Biochemist: An aspartate in a loop stands out at this site on our target, a Spy0128 family protein from Streptococcus oralis. The binder is an antibody Fv.

The target sequence: PAPTATSATLEFTKELTGRTLVDGEFQFELYKDGQKIDTKTNQGGKVTFNAINYDAEGEYTYTVKEVNAGATGITYDTEKTAVVKVTKDAATNALKATVEYPAGSVFTNSFKAPA

The starting design: VH: DVQLQESGPSLVKPSQTLSLTCSVTGDSITRRAWSWIRKFPGNRLEYMGFVGKSGNTYYNPSLKSRISITRDTSKNQYYLDLNSVTTEDTATYYCANLDENYWGQGTLVTVSA VL: DIVLTQSPATLSVTPGNSVSLSCRASQSVLLSLHWYQQKSHESPRLLIKYAKILESGIPSRFSGSGSGTDFTLSINSVETEDFGMYFCQQDVELPFTFGGGTKLEIK

The predicted pose of the binder on its target:
């Protein structure tokens, strides 16, 4: 039988030091091939992008960037990479996706109140 | 210093293919996604599509199967082909990368019998 | 497609006065709303990115505000070089879209 599609969800943890993290206060962009394909905000300390469907084996690389909105006292983290590896089980023809985060899966900003 | 320059015919007849070239200097076209955007008479802007770093493309559904965006990495150029044009395709065409704020100066293409 | 509606279509102002231009989105674009100026025979010039961030080299008399669906570009003390077209643009989802524009002209 033909392989079925599989999917992966890219998820990062959002942390803020120096004060309490507020839902929705930071914005994150997902890039594929140099082009923005999804935008999300932090909710419950997580940034969860829309699920991505895959119908073929391969290695799919994504960049995630936090928008630097210049919020007072905030030092913003740097971009991260996610890699989705889609493999096929030779016996069952089933596709399976696994996600790796070579630069880590945590965006950490810091807050320091202006003097 | 990245620069983008559009080139191609300024006049195209209806039913023909509109073909434009964007020449990129100052960076390799394999390092970024590159877009085509057009501005109609009356100041309406339309995002047409892009070619990505891997050569994958996106096309605005409003253009359906009429649009093709390709590139030649050895010449550091990318191209727009728009098939079966009508007078409604008369516009100024820009090559661009919106994320980096790179724009060509634009080239007016008139579609007229 | 996300529709961006700009108002007014034309705004007449005497140099030295201040103005505000509106852009409303048909659905939330978060902060992914950018403002461009375009003068005759020129390419678009980015003024404000992410609703509020002034692009390098743009005079501080320009500022932006808003989020979600309702956005404003403000110009304090309009100068003669500010006359021209102004467009908002969203890049939260493809296809990216532009507003219909506001023409800023001398009163």
């Amino acid at each position: 039988p033909a392989p079925t599609a599989t999917s992966a969800t890219l998820e990062f943890t959002k942390e803020l030091t120096g004060r309490t993290l507020v839902d929705g206060e930071f914005q994150f962009e997902l890039y594929k091939d140099g082009q923005k394909i999804d935008t999300k905000t932090n909710q419950g300390g997580k940034v969860t992008f829309n699920a991505i469907n895959y119908d073929a084996e391969g290695e799919y690389t994504y960049t995630v960037k936090e928008v630097n909105a210049g919020a007072t006292g905030i030092t913003y983290d740097t971009e991260k990479t996610a890699v989705v590896k889609v493999t096929k089980d030779a016996a069952t023809n089933a596709l399976k996706a696994t996600v790796e985060y070579p630069a880590g899966s945590v965006f950490t900003n810091s807050f320091k109140a202006p003097a | 210093d990245v620069q983008l320059q559009e080139s191609g015919p300024s006049l195209v007849k209806p039913s023909q293919t509109l073909s434009l070239t964007c020449s990129v200097t100052g960076d390799s076209i394999t390092r970024r996604a590159w877009s085509w955007i057009r501005k109609f008479p009356g100041n309406r802007l339309e995002y047409m599509g892009f070619v990505g770093k891997s050569g994958n493309t996106y096309y605005n559904p409003s253009l359906k199967s009429r649009i093709s965006i390709t590139r030649d990495t050895s010449k550091n150029q990318y191209y727009l082909d728009l098939n079966s044009v009508t007078t409604e395709d008369t516009a100024t065409y820009y090559c661009a990368n919106l994320d980096e704020n790179y724009w060509g100066q634009g080239t007016l293409v008139t579609v007229s019998a | 497609d996300i529709v961006l509606t700009q108002s007014p279509a034309t705004l007449s102002v005497t140099p030295g006065n201040s103005v505000s231009l509106s852009c409303r989105a048909s659905q939330s674009v978060l902060l992914s709303l950018h403002w461009y100026q375009q003068k005759s025979h020129e390419s678009p010039r980015l003024l404000i990115k992410y609703a509020k961030i002034l692009e390098s080299g743009i005079p501080s008399r320009f500022s932006g505000s808003g989020s979600g669906t309702d956005f404003t570009l403000s110009i304090n003390s309009v100068e003669t070089e500010d006359f021209g077209m102004y467009f908002c643009q969203q890049d939260v989802e493809l296809p990216f879209t532009f507003g219909g524009g506001t023409k800023l002209e001398i009163k």

Structural biologist: That is Asp33, held by CDR-H2. The light chain covers neighboring strands bearing Gln27, Glu29 and Lys36. Numbering is sequential along each chain, with H: for heavy, L: for light and no prefix for the target. All structures and binding effects here are computed, not measured.

Biochemist: The first trial combines H:Ala33 to Gln, H:Ser35 to Thr, L:Leu31 to Tyr and L:Tyr50 to Phe. Is it a stronger binder?

Structural biologist: No, it's predicted to be far weaker. No reliable pose emerges, so the cause is unclear. Phe does lack the hydroxyl that L:Tyr50, in CDR-L2, offers Glu29.

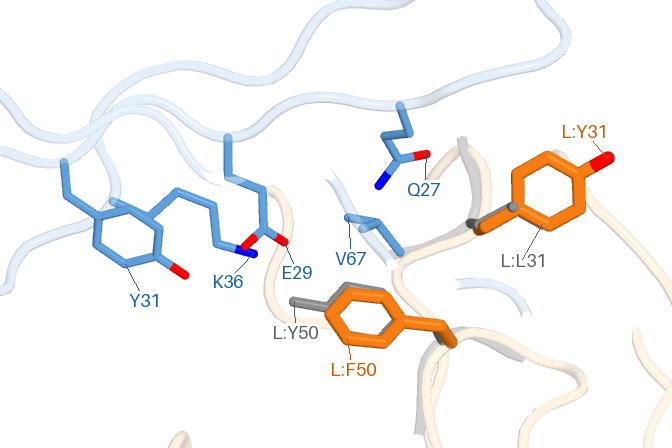
L:Tyr50 to Phe and L:Leu31 to Tyr near Gln27 and Glu29, with old side chains gray, new ones orange and target residues blue. The close-ups each come from a single predicted structure, whose polar contacts are dashed; only those that persist from model to model count as bonds in the text.

Biochemist: Would H:Lys53 to Arg, L:Ser32 to Thr, L:Tyr50 to Leu and L:Ile53 to Leu beat the running best?

Structural biologist: Probably not; the prediction falls far short. The original residues touch Asp33, Gln27, Glu29 and Ala69, respectively, but the variant's placement is too uncertain to say which contacts survive.

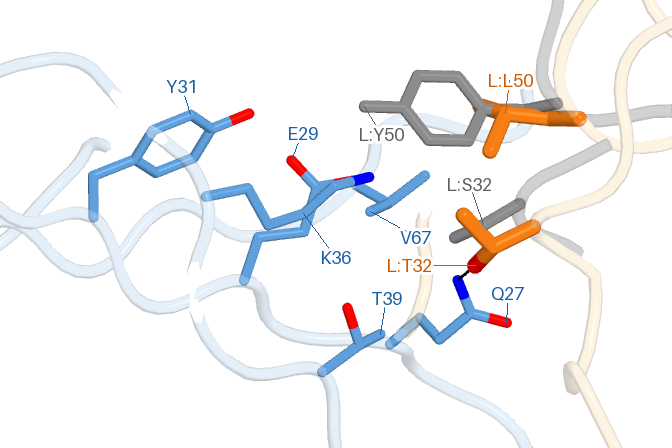
L:Tyr50 to Leu and L:Ser32 to Thr near Gln27, Glu29 and Val67.

Biochemist: Suppose we have L:Tyr50 to Ile and L:Asp91 to Glu. Is binding poorer?

Structural biologist: Yes, predicted to be poorer. Ile still touches Val67 but cannot hydrogen-bond to Glu29. Glu, in CDR-L3, keeps the salt bridge to Lys36 without the backbone hydrogen bond. Either loss could matter.

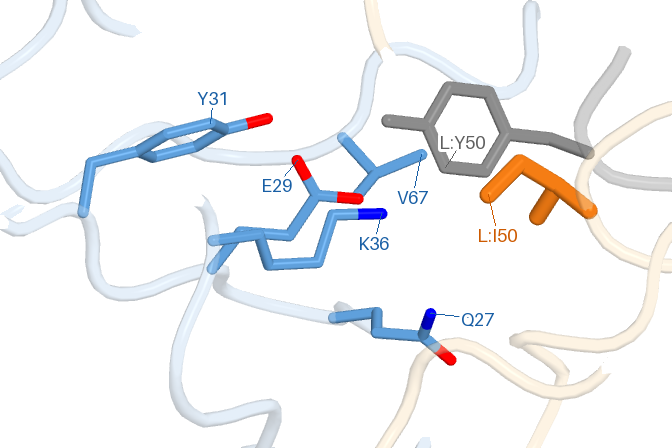
L:Tyr50 to Ile near Glu29 and Val67.

Biochemist: Do H:Lys53 to Leu, L:Leu30 to Arg, L:Ile53 to Leu and L:Phe96 to Gly strengthen binding?

Structural biologist: No, the model makes it weaker. In CDR-L1, Arg trades packing on Gln27, Thr39 and Thr41 for a hydrogen bond to Thr39's backbone. Gly has no ring to lay against Gln35, and H:Leu53 loses Gly34. Reduced packing may explain it.

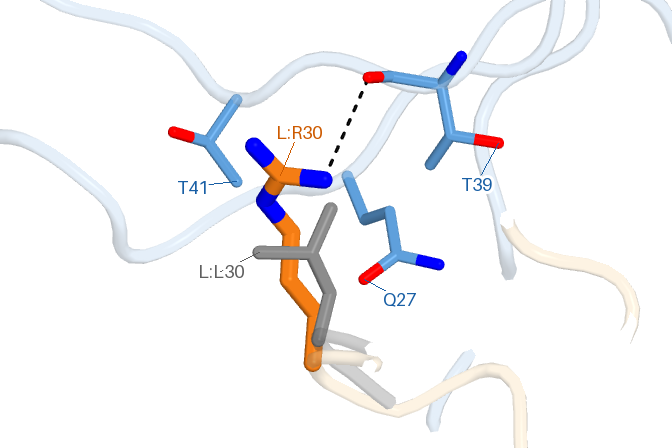
L:Leu30 to Arg beside Gln27, Thr39 and Thr41.

Biochemist: If built, would a variant with H:Ser54 to Arg and L:Asp91 to Tyr outdo the running best?

Structural biologist: Probably not; it's expected to trail badly, and its pose is unresolved. The substitutions remove a small hydrogen-bond partner for Asp33 and the negative charge facing Lys36.

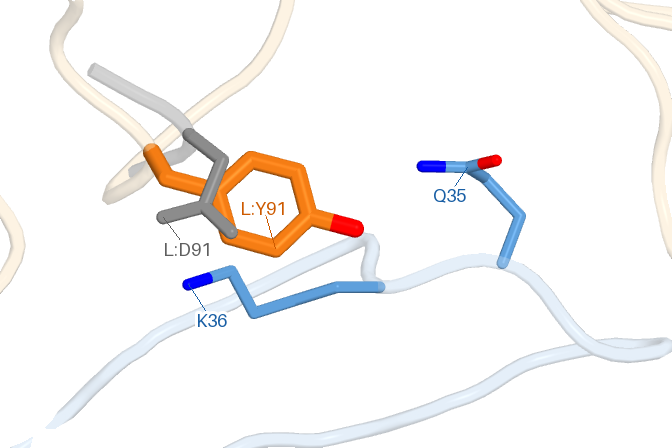
L:Asp91 to Tyr near Gln35 and Lys36.

Biochemist: With L:Ser32 to Gly and L:Tyr50 to Ile, does binding suffer?

Structural biologist: Yes, severely, in the prediction. The hydrogen bonds from these side chains to Gln27 and Glu29 vanish, as does L:Asp91's backbone bond to Lys36. Extra packing by L:Leu30 and L:Leu31 apparently cannot compensate.

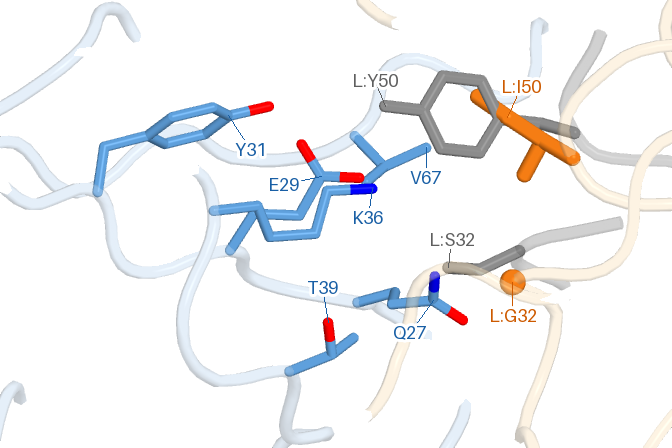
L:Tyr50 to Ile and L:Ser32 to Gly near Gln27 and Glu29.

Biochemist: Is a variant with L:Leu31 to Lys and L:Tyr50 to Phe stronger?

Structural biologist: No, it's modelled as weaker. Lys keeps the backbone bond to Gln27, and Phe still rests on Glu29 and Val67. Only the hydrogen bond to Glu29 disappears, which implicates the hydroxyl, though Lys may contribute.

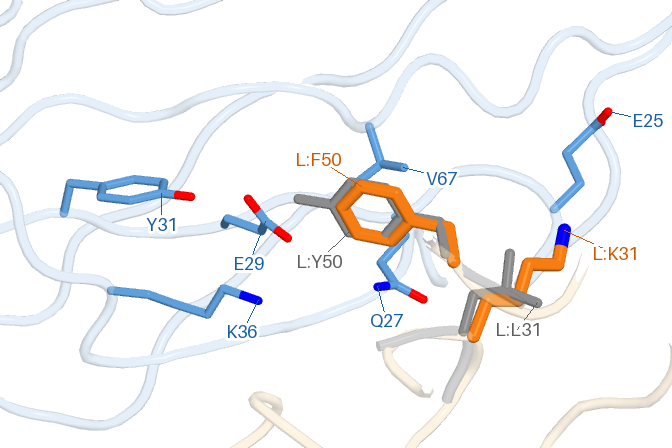
L:Tyr50 to Phe and L:Leu31 to Lys near Gln27, Glu29 and Val67.

Biochemist: Would H:Asn56 to Ser with H:Asn101 to Asp beat the running best?

Structural biologist: Most likely, yes; it's predicted to bind better and becomes the running best. Ser keeps the hydrogen bond to Asp33, and H:Ser54 adds one through the backbone. Perhaps the shorter side chain lets CDR-H2 settle closer. H:Asp101, in CDR-H3, makes no lasting contact, but could act indirectly.

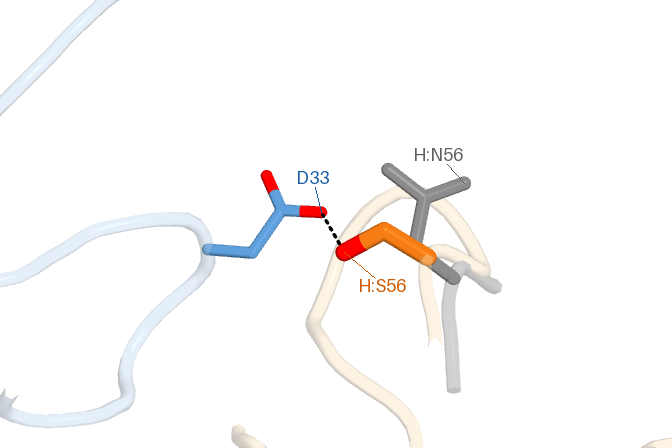
H:Asn56 to Ser beside Asp33.

Biochemist: Suppose we add H:Arg32 to Gly, H:Asp99 to Ala, L:Leu31 to Ile and L:Ser32 to Gly. Is the binder poorer?

Structural biologist: Yes, much poorer by prediction. Ile gains packing on Gln27, but L:Gly32 cannot replace serine's hydrogen bond there. H:Ala99 loses faint contacts with Tyr31 and Gly34, and the glycines might loosen their loops.

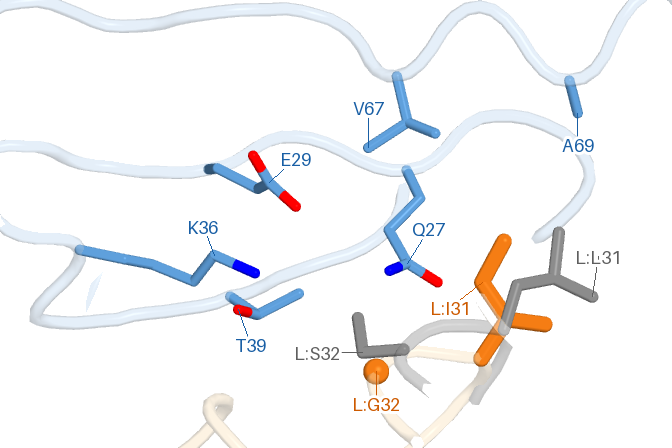
L:Leu31 to Ile and L:Ser32 to Gly near Gln27.

Biochemist: Do H:Lys53 to Gln, L:Leu30 to Phe, L:Ser32 to Gly and L:Ile53 to Thr give stronger binding?

Structural biologist: No, computed binding is weaker. Gln preserves lysine's contacts, including the backbone bond to Asp33. However, Phe exchanges Gln27 for Lys40, Gly forfeits the Gln27 hydrogen bond, and the smaller Thr lets go of Ala69.

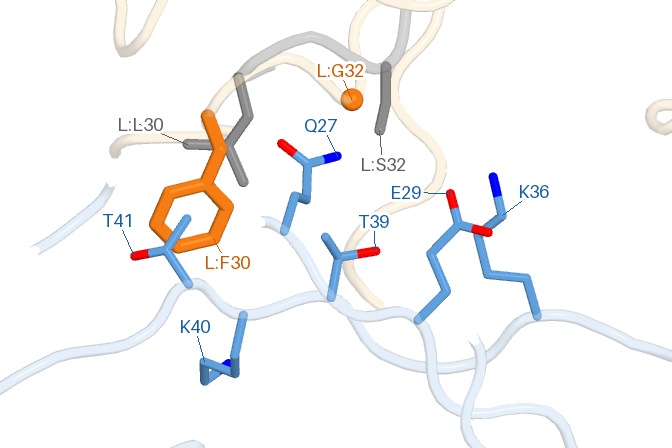
L:Leu30 to Phe and L:Ser32 to Gly near Gln27, Thr39 and Lys40.

Biochemist: Would H:Ser56 to Asn, H:Asp99 to Gly, L:Leu31 to Ile and L:Ser32 to Gly overtake the running best?

Structural biologist: Probably not; they're predicted to lag far behind. Ile again packs on Gln27, while the glycines lose serine's hydrogen bond and aspartate's light contacts. With Asn restored, H:Ser54's backbone bond to Asp33 goes, suggesting that H:Ser56 supports it.

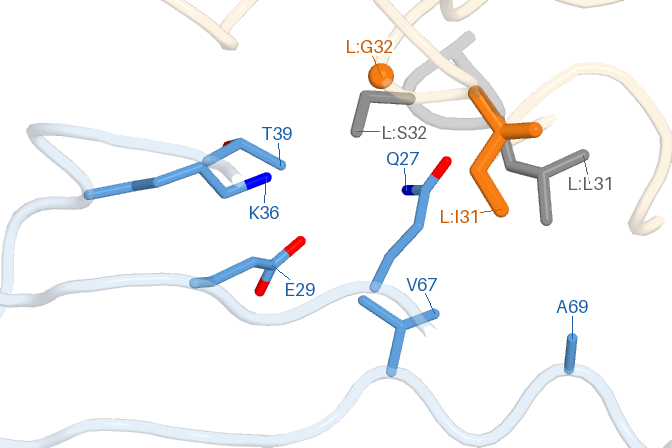
L:Leu31 to Ile and L:Ser32 to Gly beside Gln27 and Glu29.

Biochemist: Take H:Ala33 to Gln, H:Lys53 to Thr, H:Ser54 to Tyr and L:Lys52 to Leu. Does binding worsen?

Structural biologist: Yes, by a large predicted margin. Thr still bonds to Asp33's backbone, but Tyr merely leans on Asp33 where serine hydrogen-bonded. Gln, in CDR-H1, only grazes Gln35, where alanine packed, and Leu loses a faint Ala69 contact. Bulk may fit poorly around the Asp33 loop.

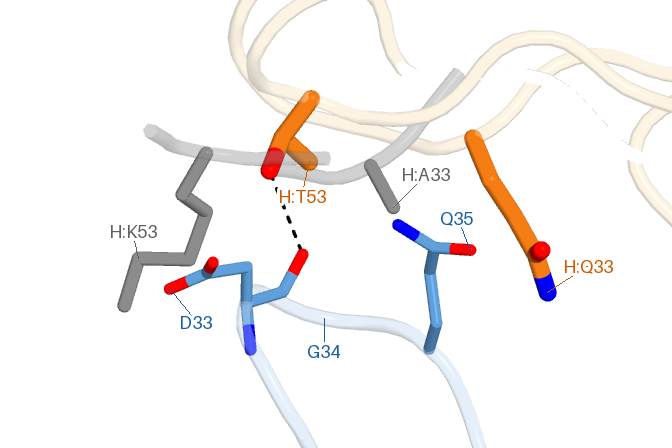
H:Lys53 to Thr and H:Ala33 to Gln near Asp33, Gly34 and Gln35.

Biochemist: Is the variant with H:Gly52 to Lys and L:Leu31 to His stronger?

Structural biologist: No, it's expected to be weaker. His keeps the backbone bond to Gln27. Lys presses on Asp33 and Gln35 without forming a salt bridge, while H:Ser56's hydrogen bond, H:Ser54's backbone bond and L:Phe96's packing disappear. Glycine probably leaves room its neighbors need.

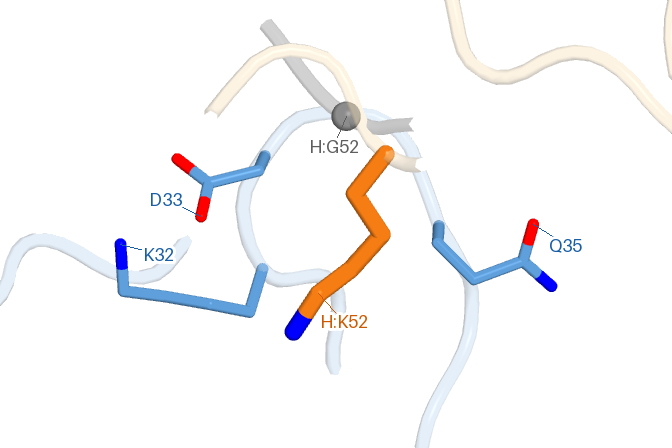
H:Gly52 to Lys near Asp33 and Gln35.

Biochemist: Would H:Ala33 to Met with L:Asp91 to Ile surpass the running best?

Structural biologist: Probably not; predicted binding drops sharply, with no dependable pose. Ile cannot pair with Lys36's charge, and Met might crowd the spot where alanine meets Gln35.

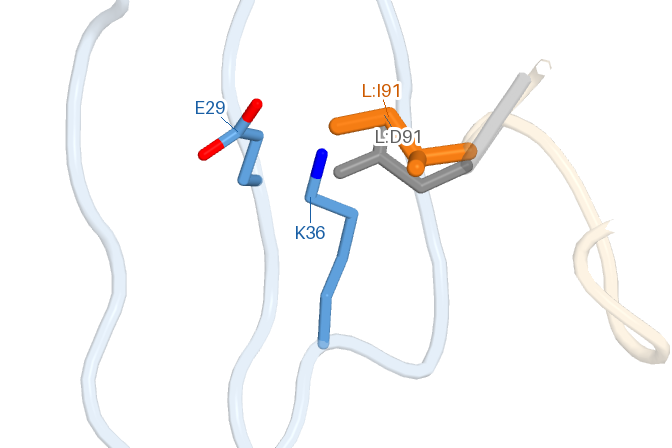
L:Asp91 to Ile near Glu29 and Lys36, with the variant laid onto the earlier design's pose.

Biochemist: Suppose H:Ser35 to Thr, H:Ser56 to Arg, L:Leu30 to Ile and L:Tyr50 to Phe are present. Is binding poorer?

Structural biologist: Yes, far poorer in the model. Arg loses the Asp33 hydrogen bond and lands near Lys32, where like charges should repel. Phe gives up the Glu29 bond and Ile loses Thr39. Thr, like serine, just brushes Gln35.

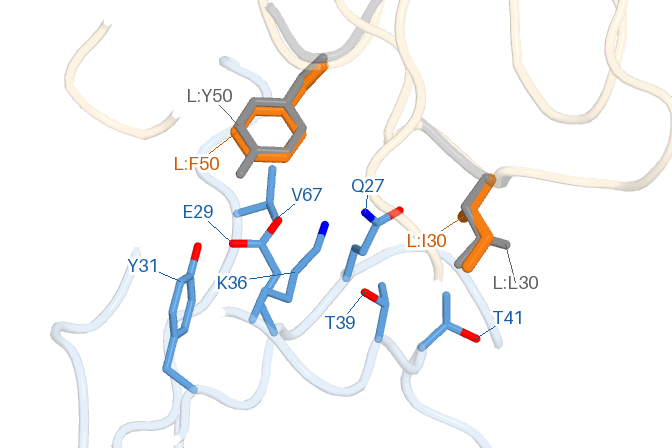
L:Tyr50 to Phe and L:Leu30 to Ile near Glu29, Thr39 and Thr41.

Biochemist: Do H:Asp99 to Glu, H:Glu100 to Arg, L:Leu31 to Ile and L:Phe96 to Tyr make a stronger binder?

Structural biologist: Yes, predicted stronger, and this becomes the running best. Tyr keeps the ring against Gln35 and adds hydrogen bonds to Gln35 and Lys36's backbone. Ile packs on Gln27, now with L:Ser32 intact. Glu only skims Tyr31 and Lys65, and Arg has no stable contact. The new hydroxyl is a plausible cause, but isn't tested alone.

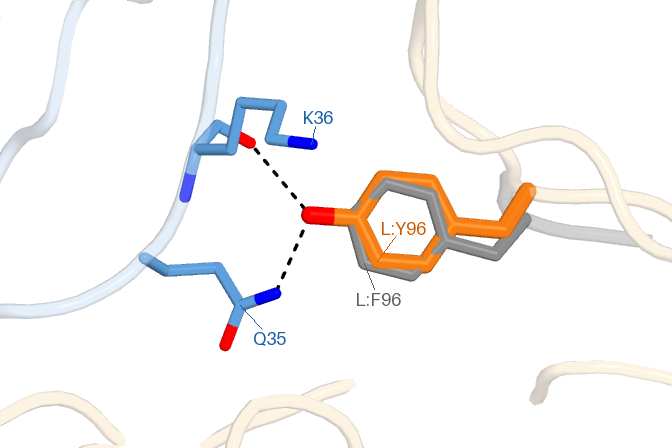
L:Phe96 to Tyr beside Gln35 and Lys36.

Biochemist: Would H:Lys53 to Leu with L:Tyr50 to Trp beat the running best?

Structural biologist: Probably not; it's predicted to fall well behind, without a trustworthy pose. H:Leu53 keeps its backbone bond to Asp33 in an earlier trial, so I suspect the bulkier Trp fits poorly against Glu29 and Val67.

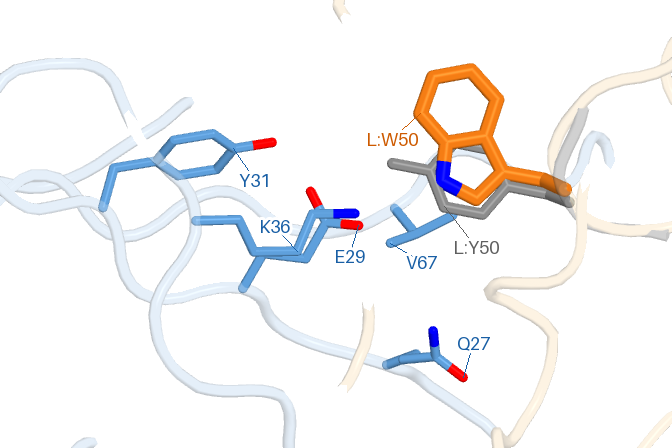
L:Tyr50 to Trp near Glu29 and Val67, with the variant laid onto the earlier design's pose.

Biochemist: Which design is best overall?

Structural biologist: The one carrying H:Asn56 to Ser, H:Asp99 to Glu, H:Glu100 to Arg, H:Asn101 to Asp, L:Leu31 to Ile and L:Phe96 to Tyr. Its interface is confidently modelled, and its predicted binding is far better than the starting design's.

Its sequence: VH: DVQLQESGPSLVKPSQTLSLTCSVTGDSITRRAWSWIRKFPGNRLEYMGFVGKSGSTYYNPSLKSRISITRDTSKNQYYLDLNSVTTEDTATYYCANLERDYWGQGTLVTVSA VL: DIVLTQSPATLSVTPGNSVSLSCRASQSVLISLHWYQQKSHESPRLLIKYAKILESGIPSRFSGSGSGTDFTLSINSVETEDFGMYFCQQDVELPYTFGGGTKLEIK

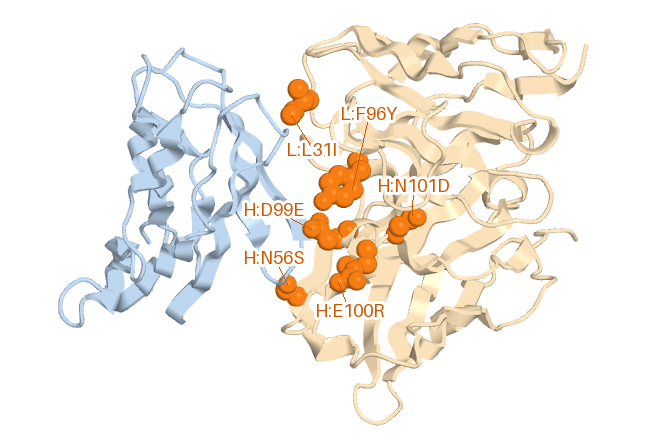
The final complex, with target pale blue, binder pale orange and side chains that differ from the start as orange spheres.

Biochemist: So what does this target want?

Structural biologist: The predictions favor small residues around the Asp33 loop: H:Ser54 and H:Ser56 for hydrogen bonds, H:Gly52 and H:Ala33 for room, alongside H:Lys53's backbone bond. On the strands, they favor hydroxyls, with L:Ser32 facing Gln27, L:Tyr50 facing Glu29 and L:Tyr96 facing Gln35, plus L:Asp91's negative charge at Lys36. Aliphatic L:Leu30, L:Ile31 and L:Ile53 supply packing.

Substitutions always come in groups here, so individual roles remain inferences. Still, the predictions argue against removing those hydroxyls, neutralizing L:Asp91, crowding the Asp33 loop or placing positive charge near the target's Lys32.